User: A tryptophan on one of the target's helices stands out in this site, amid many acidic side chains. The target is an archaeal SRPBCC domain-containing protein, and the binder is a 63-residue minibinder.

Target sequence: MESLKFEVKVVAPLGEVYEAWLDTDTIKKWFSPEAHIDPRLEGAYELFFDPKDHDHMSTKGCTITQFKPKELLGFSWKGPDQYAELMNEPTPSTQVKVDFREENGETRLSLEHTGWGEGEQWAEAREWHRSAWEDVLAQLKSFMSGK

Starting binder: RRRRRRYIELFRRLRRVFEEYDPEFAEVIDEFIDEIRAGLASDREMNDFYSLAWLYLLRVANR

Co-folded model of the target and the binder:
């Protein structure tokens, strides 16, 4: 099934936008309330939406799969619990890639989410994530511009 | 049925999280759980509401 693709301009310097995806104190201002991130290839990239239960509503177990400082960040992904059997078992099957490019002192960010299977359940999961990424990227833009 | 029980479990977890961010909405989730137990919610309604509630969480968790 086709990937999800997004391109947004963030009114902030490239280094700050890149760091907003990796710094746990910053990421909780726009993405998830908790995170555990080890910024290196094969390091942890774990987002937690339930502080009381890290085994649900989280990307626990996900890792950085592509890493080029200030250029590229890729990580494996887990879907929300209603899609867990589809997307997360036996291992997470989707991937997120974020490309960063400087543009007139600002940042152009391209996000691609790949690995969608076939069938109605996969289509529903993908459309949910389309809506989720639209909201999350809008929050990133707002956070970075209002700093 | 088994799908209804699964959604009740999912909604209970989601409402617990909402107690921190929007306790009035957590009450809305409780009311929907009651509808599910009464057999008044279709599979589509359960999926749609859970999906929308999750998107709402993404908005309020970052405020």
């Amino acid at each position: 099934m086709e990937s999800l693709k997004f391109e947004v301009k963030v009114v902030a310097p490239l280094g700050e936008v890149y760091e907003a995806w990796l710094d746990t104190d910053t990421i909780k201002k726009w993405f998830s309330p908790e995170a555990h991130i080890d910024p290196r290839l094969e390091g942890a990239y774990e987002l937690f939406f339930d502080p009381k239960d890290h085994d649900h509503m989280s990307t626990k177990g996900c890792t950085i799969t592509q890493f080029k400082p200030k250029e590229l960040l890729g990580f494996s992904w887990k879907g929300p619990d209603q899609y867990a059997e589809l997307m997360n078992e036996p291992t997470p099957s989707t991937q997120v890639k974020v490309d960063f490019r400087e543009e007139n002192g600002e940042t152009r960010l391209s996000l691609e989410h790949t690995g969608w299977g076939e069938g109605e359940q996969w289509a529903e999961a993908r459309e949910w994530h389309r809506s989720a990424w639209e909201d999350v990227l809008a929050q990133l833009k707002s956070f970075m511009s209002g700093k | 049925r088994r799908r209804r029980r699964r959604y009740i479990e999912l909604f209970r977890r989601l409402r617990r999280v909402f107690e921190e961010y929007d306790p009035e909405f957590a009450e809305v989730i409780d009311e929907f759980i009651d509808e599910i137990r009464a057999g008044l919610a279709s599979d589509r309604e359960m999926n749609d509401f859970y999906s929308l509630a999750w998107l709402y969480l993404l908005r309020v968790a970052n405020r």

How do they meet?

Expert: All structures and binding effects here are computed, not measured. That tryptophan, the target's Trp128, touches Trp54 and Leu55 on the binder's helix 3. Arginines on helix 1 face the target's acidic loops. Each design mutates the reference, the best binder so far, and is compared with it.

User: What does N47H do?

Expert: It is predicted to bind more tightly. Asn47, on helix 3, only grazes the target's Tyr83 and Glu124, whereas histidine hydrogen-bonds to both, probably thanks to its ring's reach. The binder's Arg44 also gains salt bridges to Glu120 and Glu124, and its Tyr7 a hydrogen bond to Gln82. This becomes the reference.

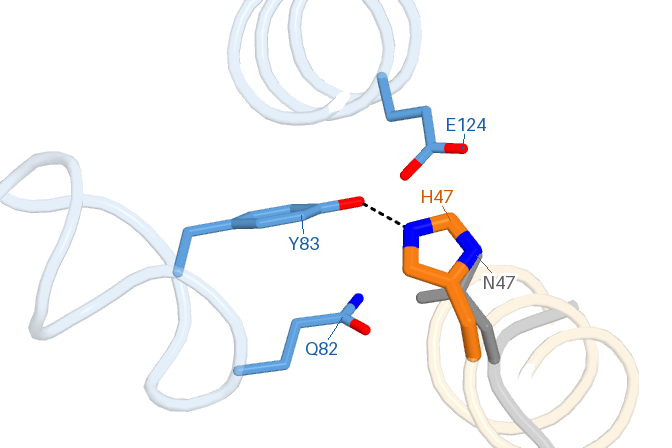
N47H beside the target's Gln82, Tyr83 and Glu124, with the old side chain gray, the new one orange and target residues blue. Dashes in these pictures mark polar contacts in a single prediction; the text follows the consensus of the predictions, so the two can differ.

User: And N62F, in the binder's tail?

Expert: Predicted affinity holds about level, so the reference stays. Asparagine hydrogen-bonds to the backbone of the target's Trp30 and Phe31. Phenylalanine gives up those bonds but covers the stretch from Lys28 to Pro33, apparently an even trade.

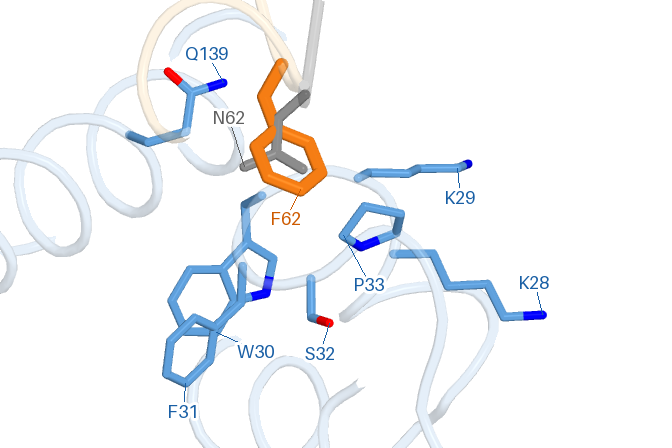
N62F with the target's Lys28 to Pro33 and Gln139.

User: What about L10A, R13K and L55F together?

Expert: Predicted affinity falls sharply. On helix 1, Ala10 still touches the target's Asp81 and Gln82, but Lys13 loses arginine's salt bridges to Asp53 and Asp81. Phe55 keeps leucine's partners and reaches Asp135. Lost charge pairing and added bulk could both contribute.

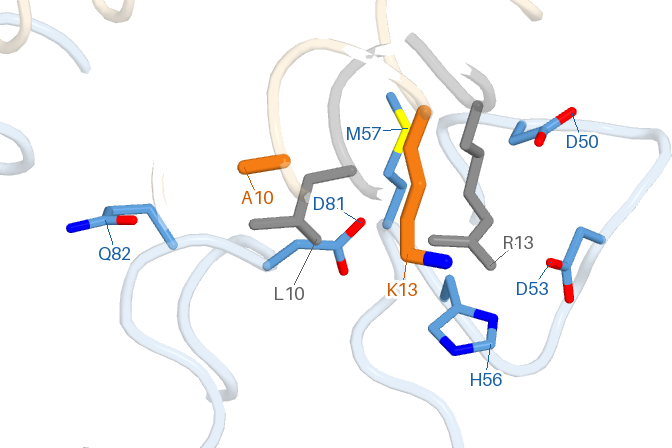
R13K and L10A near the target's Asp53, His56, Asp81 and Gln82.

User: How do Y7W, L55F and N62M fare?

Expert: The modelled interface deteriorates badly. Trp7 lacks tyrosine's hydrogen bond to the target's Gln82, and Met62 swaps asparagine's hydrogen bonds for surface contact. Phe55 meets the same residues as leucine. No single mutation can be blamed.

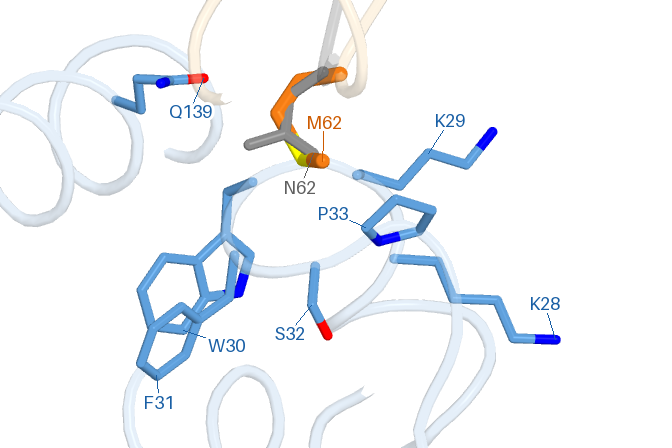
N62M with the target's Lys28 to Pro33 and Gln139.

User: What does L55M do alone?

Expert: It is expected to hurt. Methionine lies against the target's Trp128, Ser131 and Ala132 just as leucine does, and only the binder's Arg44 bridge to Glu120 goes. The contacts explain little, though compact, branched leucine may fit this helical surface better.

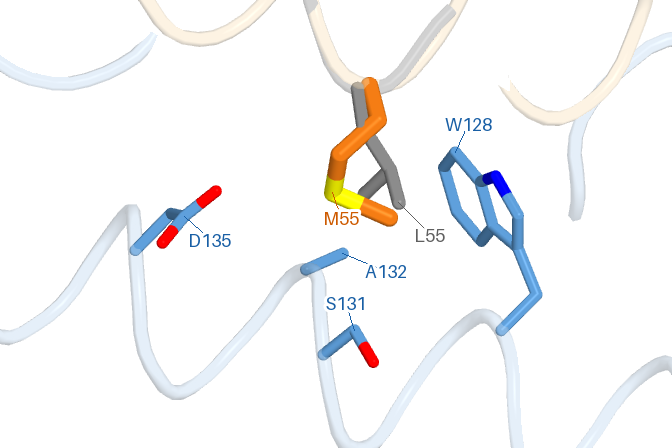
L55M with the target's Trp128, Ser131, Ala132 and Asp135.

User: And L14F, R16A and R59L?

Expert: This design is predicted to bind much more weakly. Phe14 makes fuller contact with the target's Met57, but Ala16 loses the salt bridge to Asp50 and Leu59 the one to Asp135. The binder's Arg13 also lets go of Asp53. Shedding positive charge plausibly costs more on this acidic surface than the ring returns.

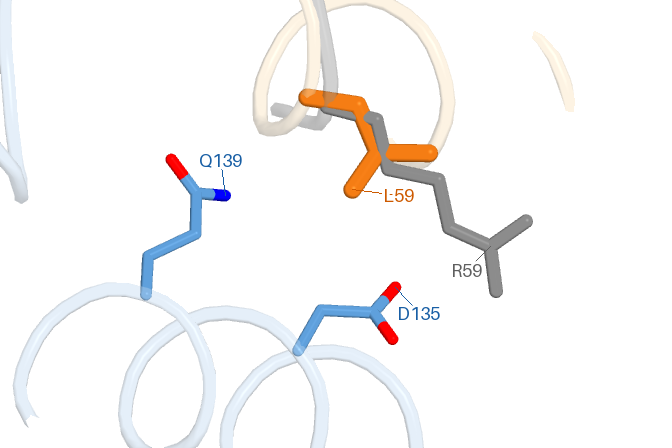
R59L near the target's Asp135 and Gln139.

User: What about R6K, on helix 1?

Expert: It is predicted to be harmless, with no gain to carry forward. Arginine hydrogen-bonds to the backbone of the target's Asp81, and lysine to that of Gln82, so either donor seems to serve.

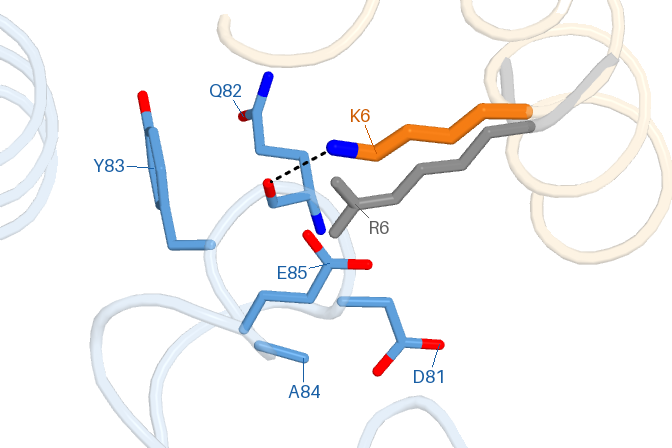
R6K beside the target's Asp81 to Glu85.

User: What happens with L55Y?

Expert: Predicted affinity falls steeply. Tyrosine keeps leucine's partners and even hydrogen-bonds to the backbone of the target's Trp128. Yet the binder's Arg44 loses its salt bridges, and His47 no longer rests against Glu124. The ring may shift helix 3, which would fit the idea that leucine's shape matters.

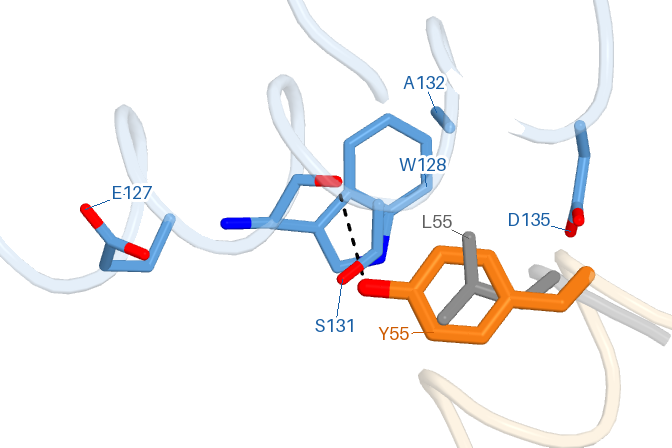
L55Y with the target's Trp128, Ser131 and Ala132.

User: And H47N, W54F and A61M?

Expert: The combination is predicted to be harmful. Restoring Asn47 forfeits the hydrogen bonds to the target's Tyr83 and Glu124. Phe54 still meets Met57, Pro80 and Trp128 but no longer reaches Phe49, which the binder's Met61 now touches. Undoing the earlier gain could account for the loss, so the other mutations are hard to judge.

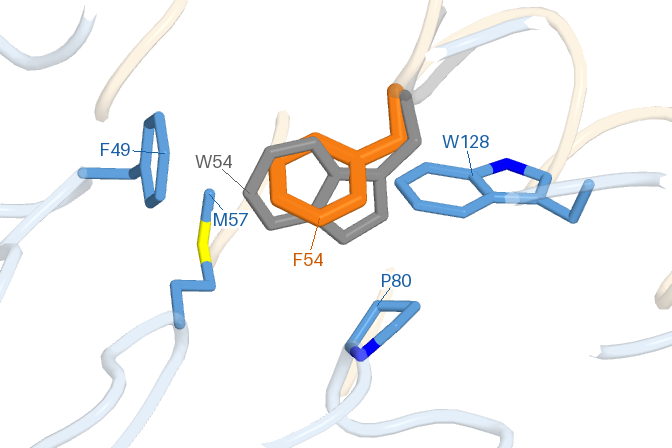
W54F among the target's Phe49, Met57, Pro80 and Trp128.

User: What about R13Q, W54L and L58Y?

Expert: The modelled interface deteriorates severely, and no reliable binding arrangement emerges, so the new contacts are unknown. In the reference, Arg13 pairs with the target's Asp53 and Asp81, while Trp54 and Leu58 cover the hydrophobic patch around Phe49 and Trp128. Disturbing both regions at once may be too much.

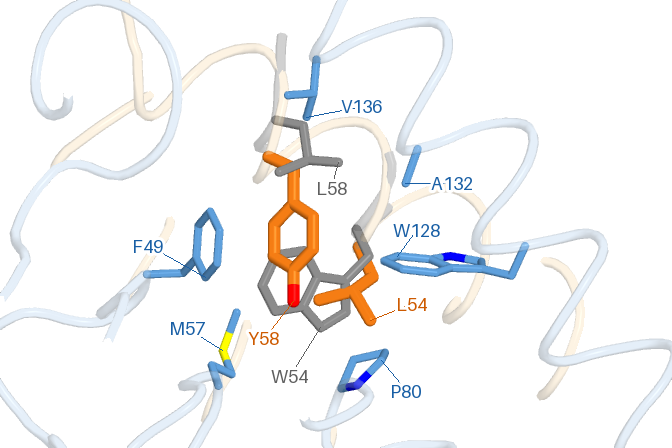
L58Y and W54L near the target's Phe49, Met57, Trp128 and Ala132.

User: How do L10F, L52A and N62F fare?

Expert: Predicted affinity rises, and this becomes the reference. Phe10 rests against the target's Asp81, where leucine also touched Gln82. Position 52 has no lasting target contact either way, and Phe62 again covers the region around Trp30. The binder's Arg6 gains a salt bridge to Glu85 and its Tyr50 a hydrogen bond to Asp81, though Arg13 releases Asp53. N62F alone was neutral, so the gain probably involves the other mutations or the combination.

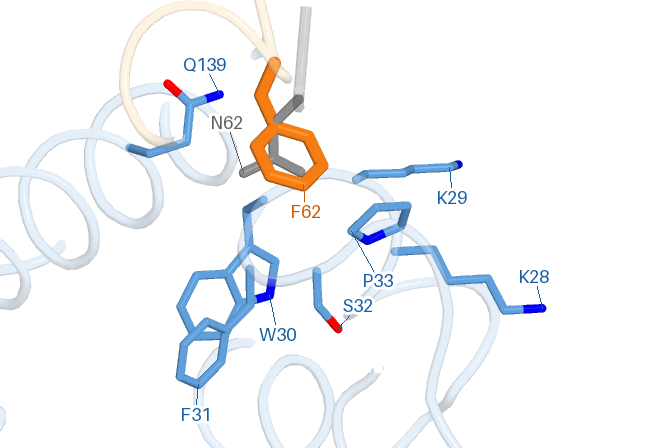
N62F with the target's Lys28 to Pro33 and Gln139.

User: And R1S, R6K and D48N?

Expert: Together they are predicted to be harmless, and the reference stands. Binder positions 1 and 48 stay clear of the target before and after, and Lys6 preserves the salt bridge to Glu85.

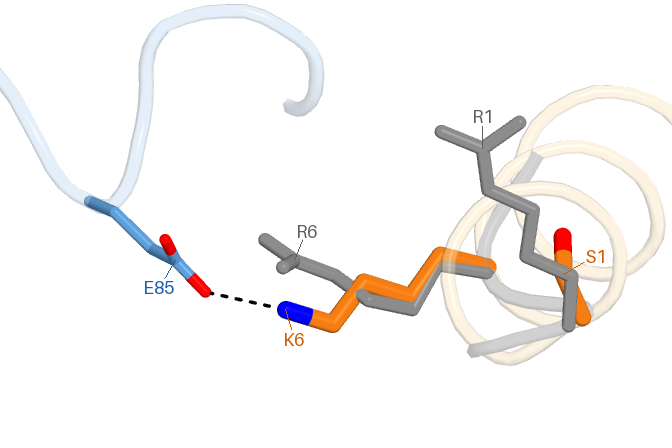
R6K and R1S, with the target's Glu85.

User: What about R6K with R13M and L55F?

Expert: This set is expected to hurt greatly. Lys6 keeps its bridge to the target's Glu85. Uncharged Met13 still touches His56 but cannot pair with Asp81, and Phe55 meets leucine's partners while the binder's Tyr50 loses its hydrogen bond to Asp81. Since R6K is tolerated elsewhere, suspicion falls on the other two.

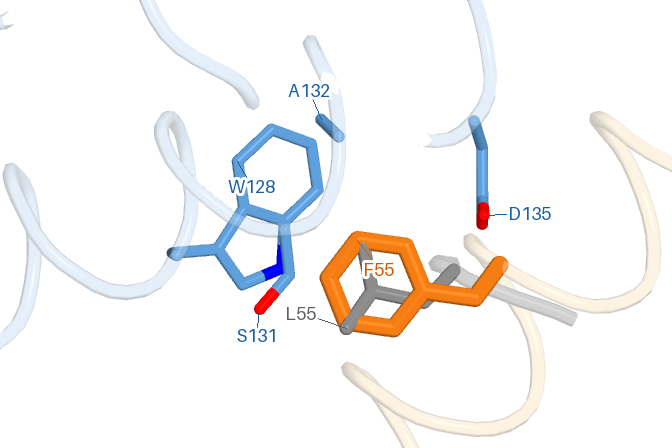
L55F with the target's Trp128, Ser131, Ala132 and Asp135.

User: And Y7F, L57A and R59K?

Expert: The design is predicted to bind more weakly. Phe7 keeps tyrosine's contact with the target's Gln82, and Lys59 keeps the bridge to Asp135. Ala57 loses leucine's faint contact with the target's Met57, and the binder's Val17 comes away from Asp50 and Met57. Leu57 may help brace the two helices, though it is not tested alone.

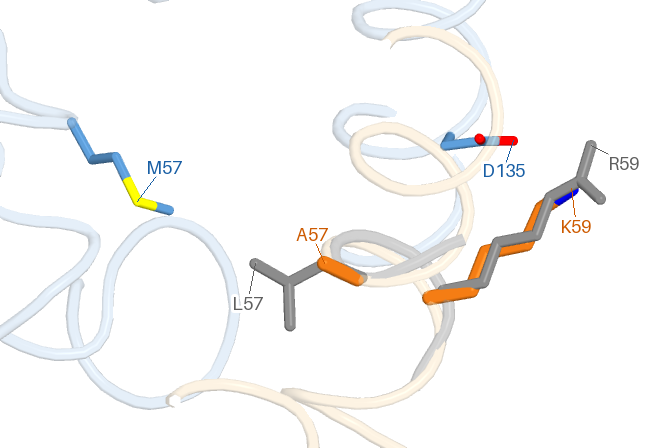
R59K and L57A with the target's Met57 and Asp135.

User: What do F10Y, L55Y and L57P do?

Expert: Predicted affinity falls drastically, with no dependable placement from which to read contacts. Tyr10 adds a hydroxyl where phenylalanine met the target's Asp81. L55Y was already damaging alone, and proline, lacking a backbone NH, probably disrupts helix 3.

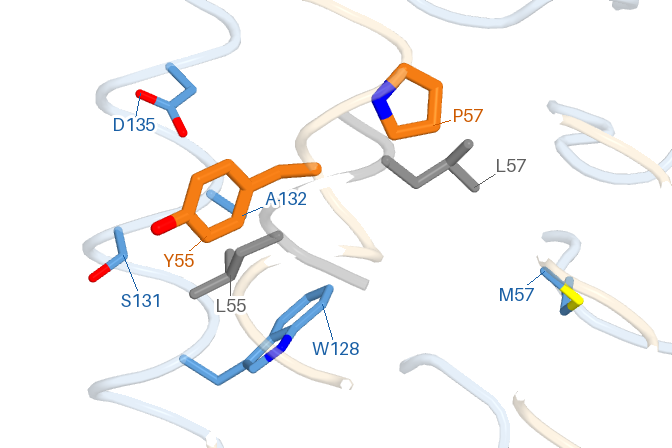
L55Y and L57P near the target's Met57, Trp128 and Ala132.

User: What about R6K alone on this reference?

Expert: Predicted affinity is essentially unchanged, and the reference stays. Lysine pairs with the target's Glu85 as arginine does, suggesting that either positive side chain suffices.

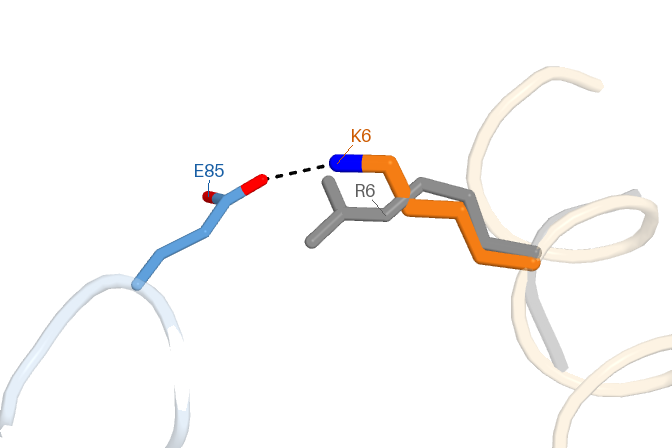
R6K beside the target's Glu85.

User: And R59M?

Expert: It is predicted to be harmless but no improvement. Methionine loses the salt bridge to the target's Asp135 and only brushes it. That bridge appears dispensable, which suggests the earlier loss with R59L owed more to its companion mutations.

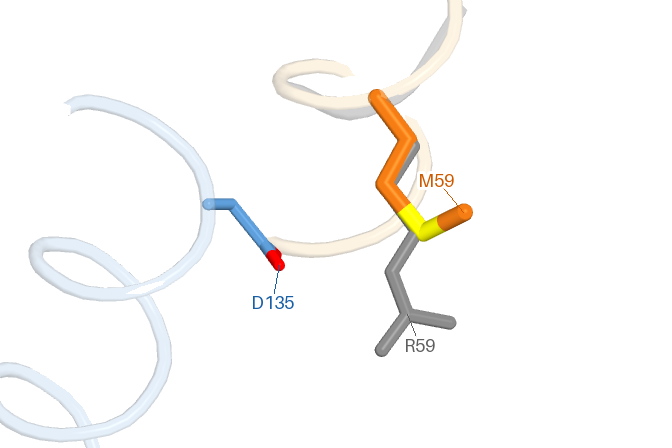
R59M beside the target's Asp135.

User: Which design comes out best?

Expert: The one carrying L10F, N47H, L52A and N62F. It is predicted to bind much more tightly than the starting binder, and its interface is modelled with confidence.

Its sequence: RRRRRRYIEFFRRLRRVFEEYDPEFAEVIDEFIDEIRAGLASDREMHDFYSAAWLYLLRVAFR

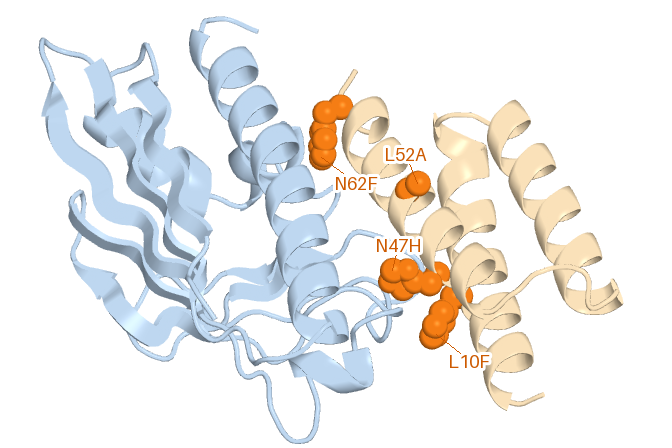
The whole final complex, with the target pale blue, the binder pale orange and side chains that differ from the start as orange spheres.

User: So what does this target want from a binder?

Expert: The predictions favor a hydrophobic face on helix 3, with Trp54, Leu55 and Leu58 against the target's Phe49, Trp128 and Ala132. Leucine at 55 has the clearest support, while Trp54 and Leu58 are only changed in combinations. Beside them, the predictions favor histidine at 47, hydrogen-bonding to the target's Tyr83.

Around that core, the binder's Arg13, Arg16 and Arg44 complement the target's acidic residues, and every design replacing Arg13 fares much worse, though always with other mutations. Position 6 takes arginine or lysine, 59 tolerates methionine, and 62 accepts asparagine or phenylalanine. Phe10 and Ala52 are supported only as part of a set.

The predictions argue against methionine or aromatic rings at 55, stripping positive charge from positions 13 and 16, and probably shrinking Leu57 or putting proline in helix 3.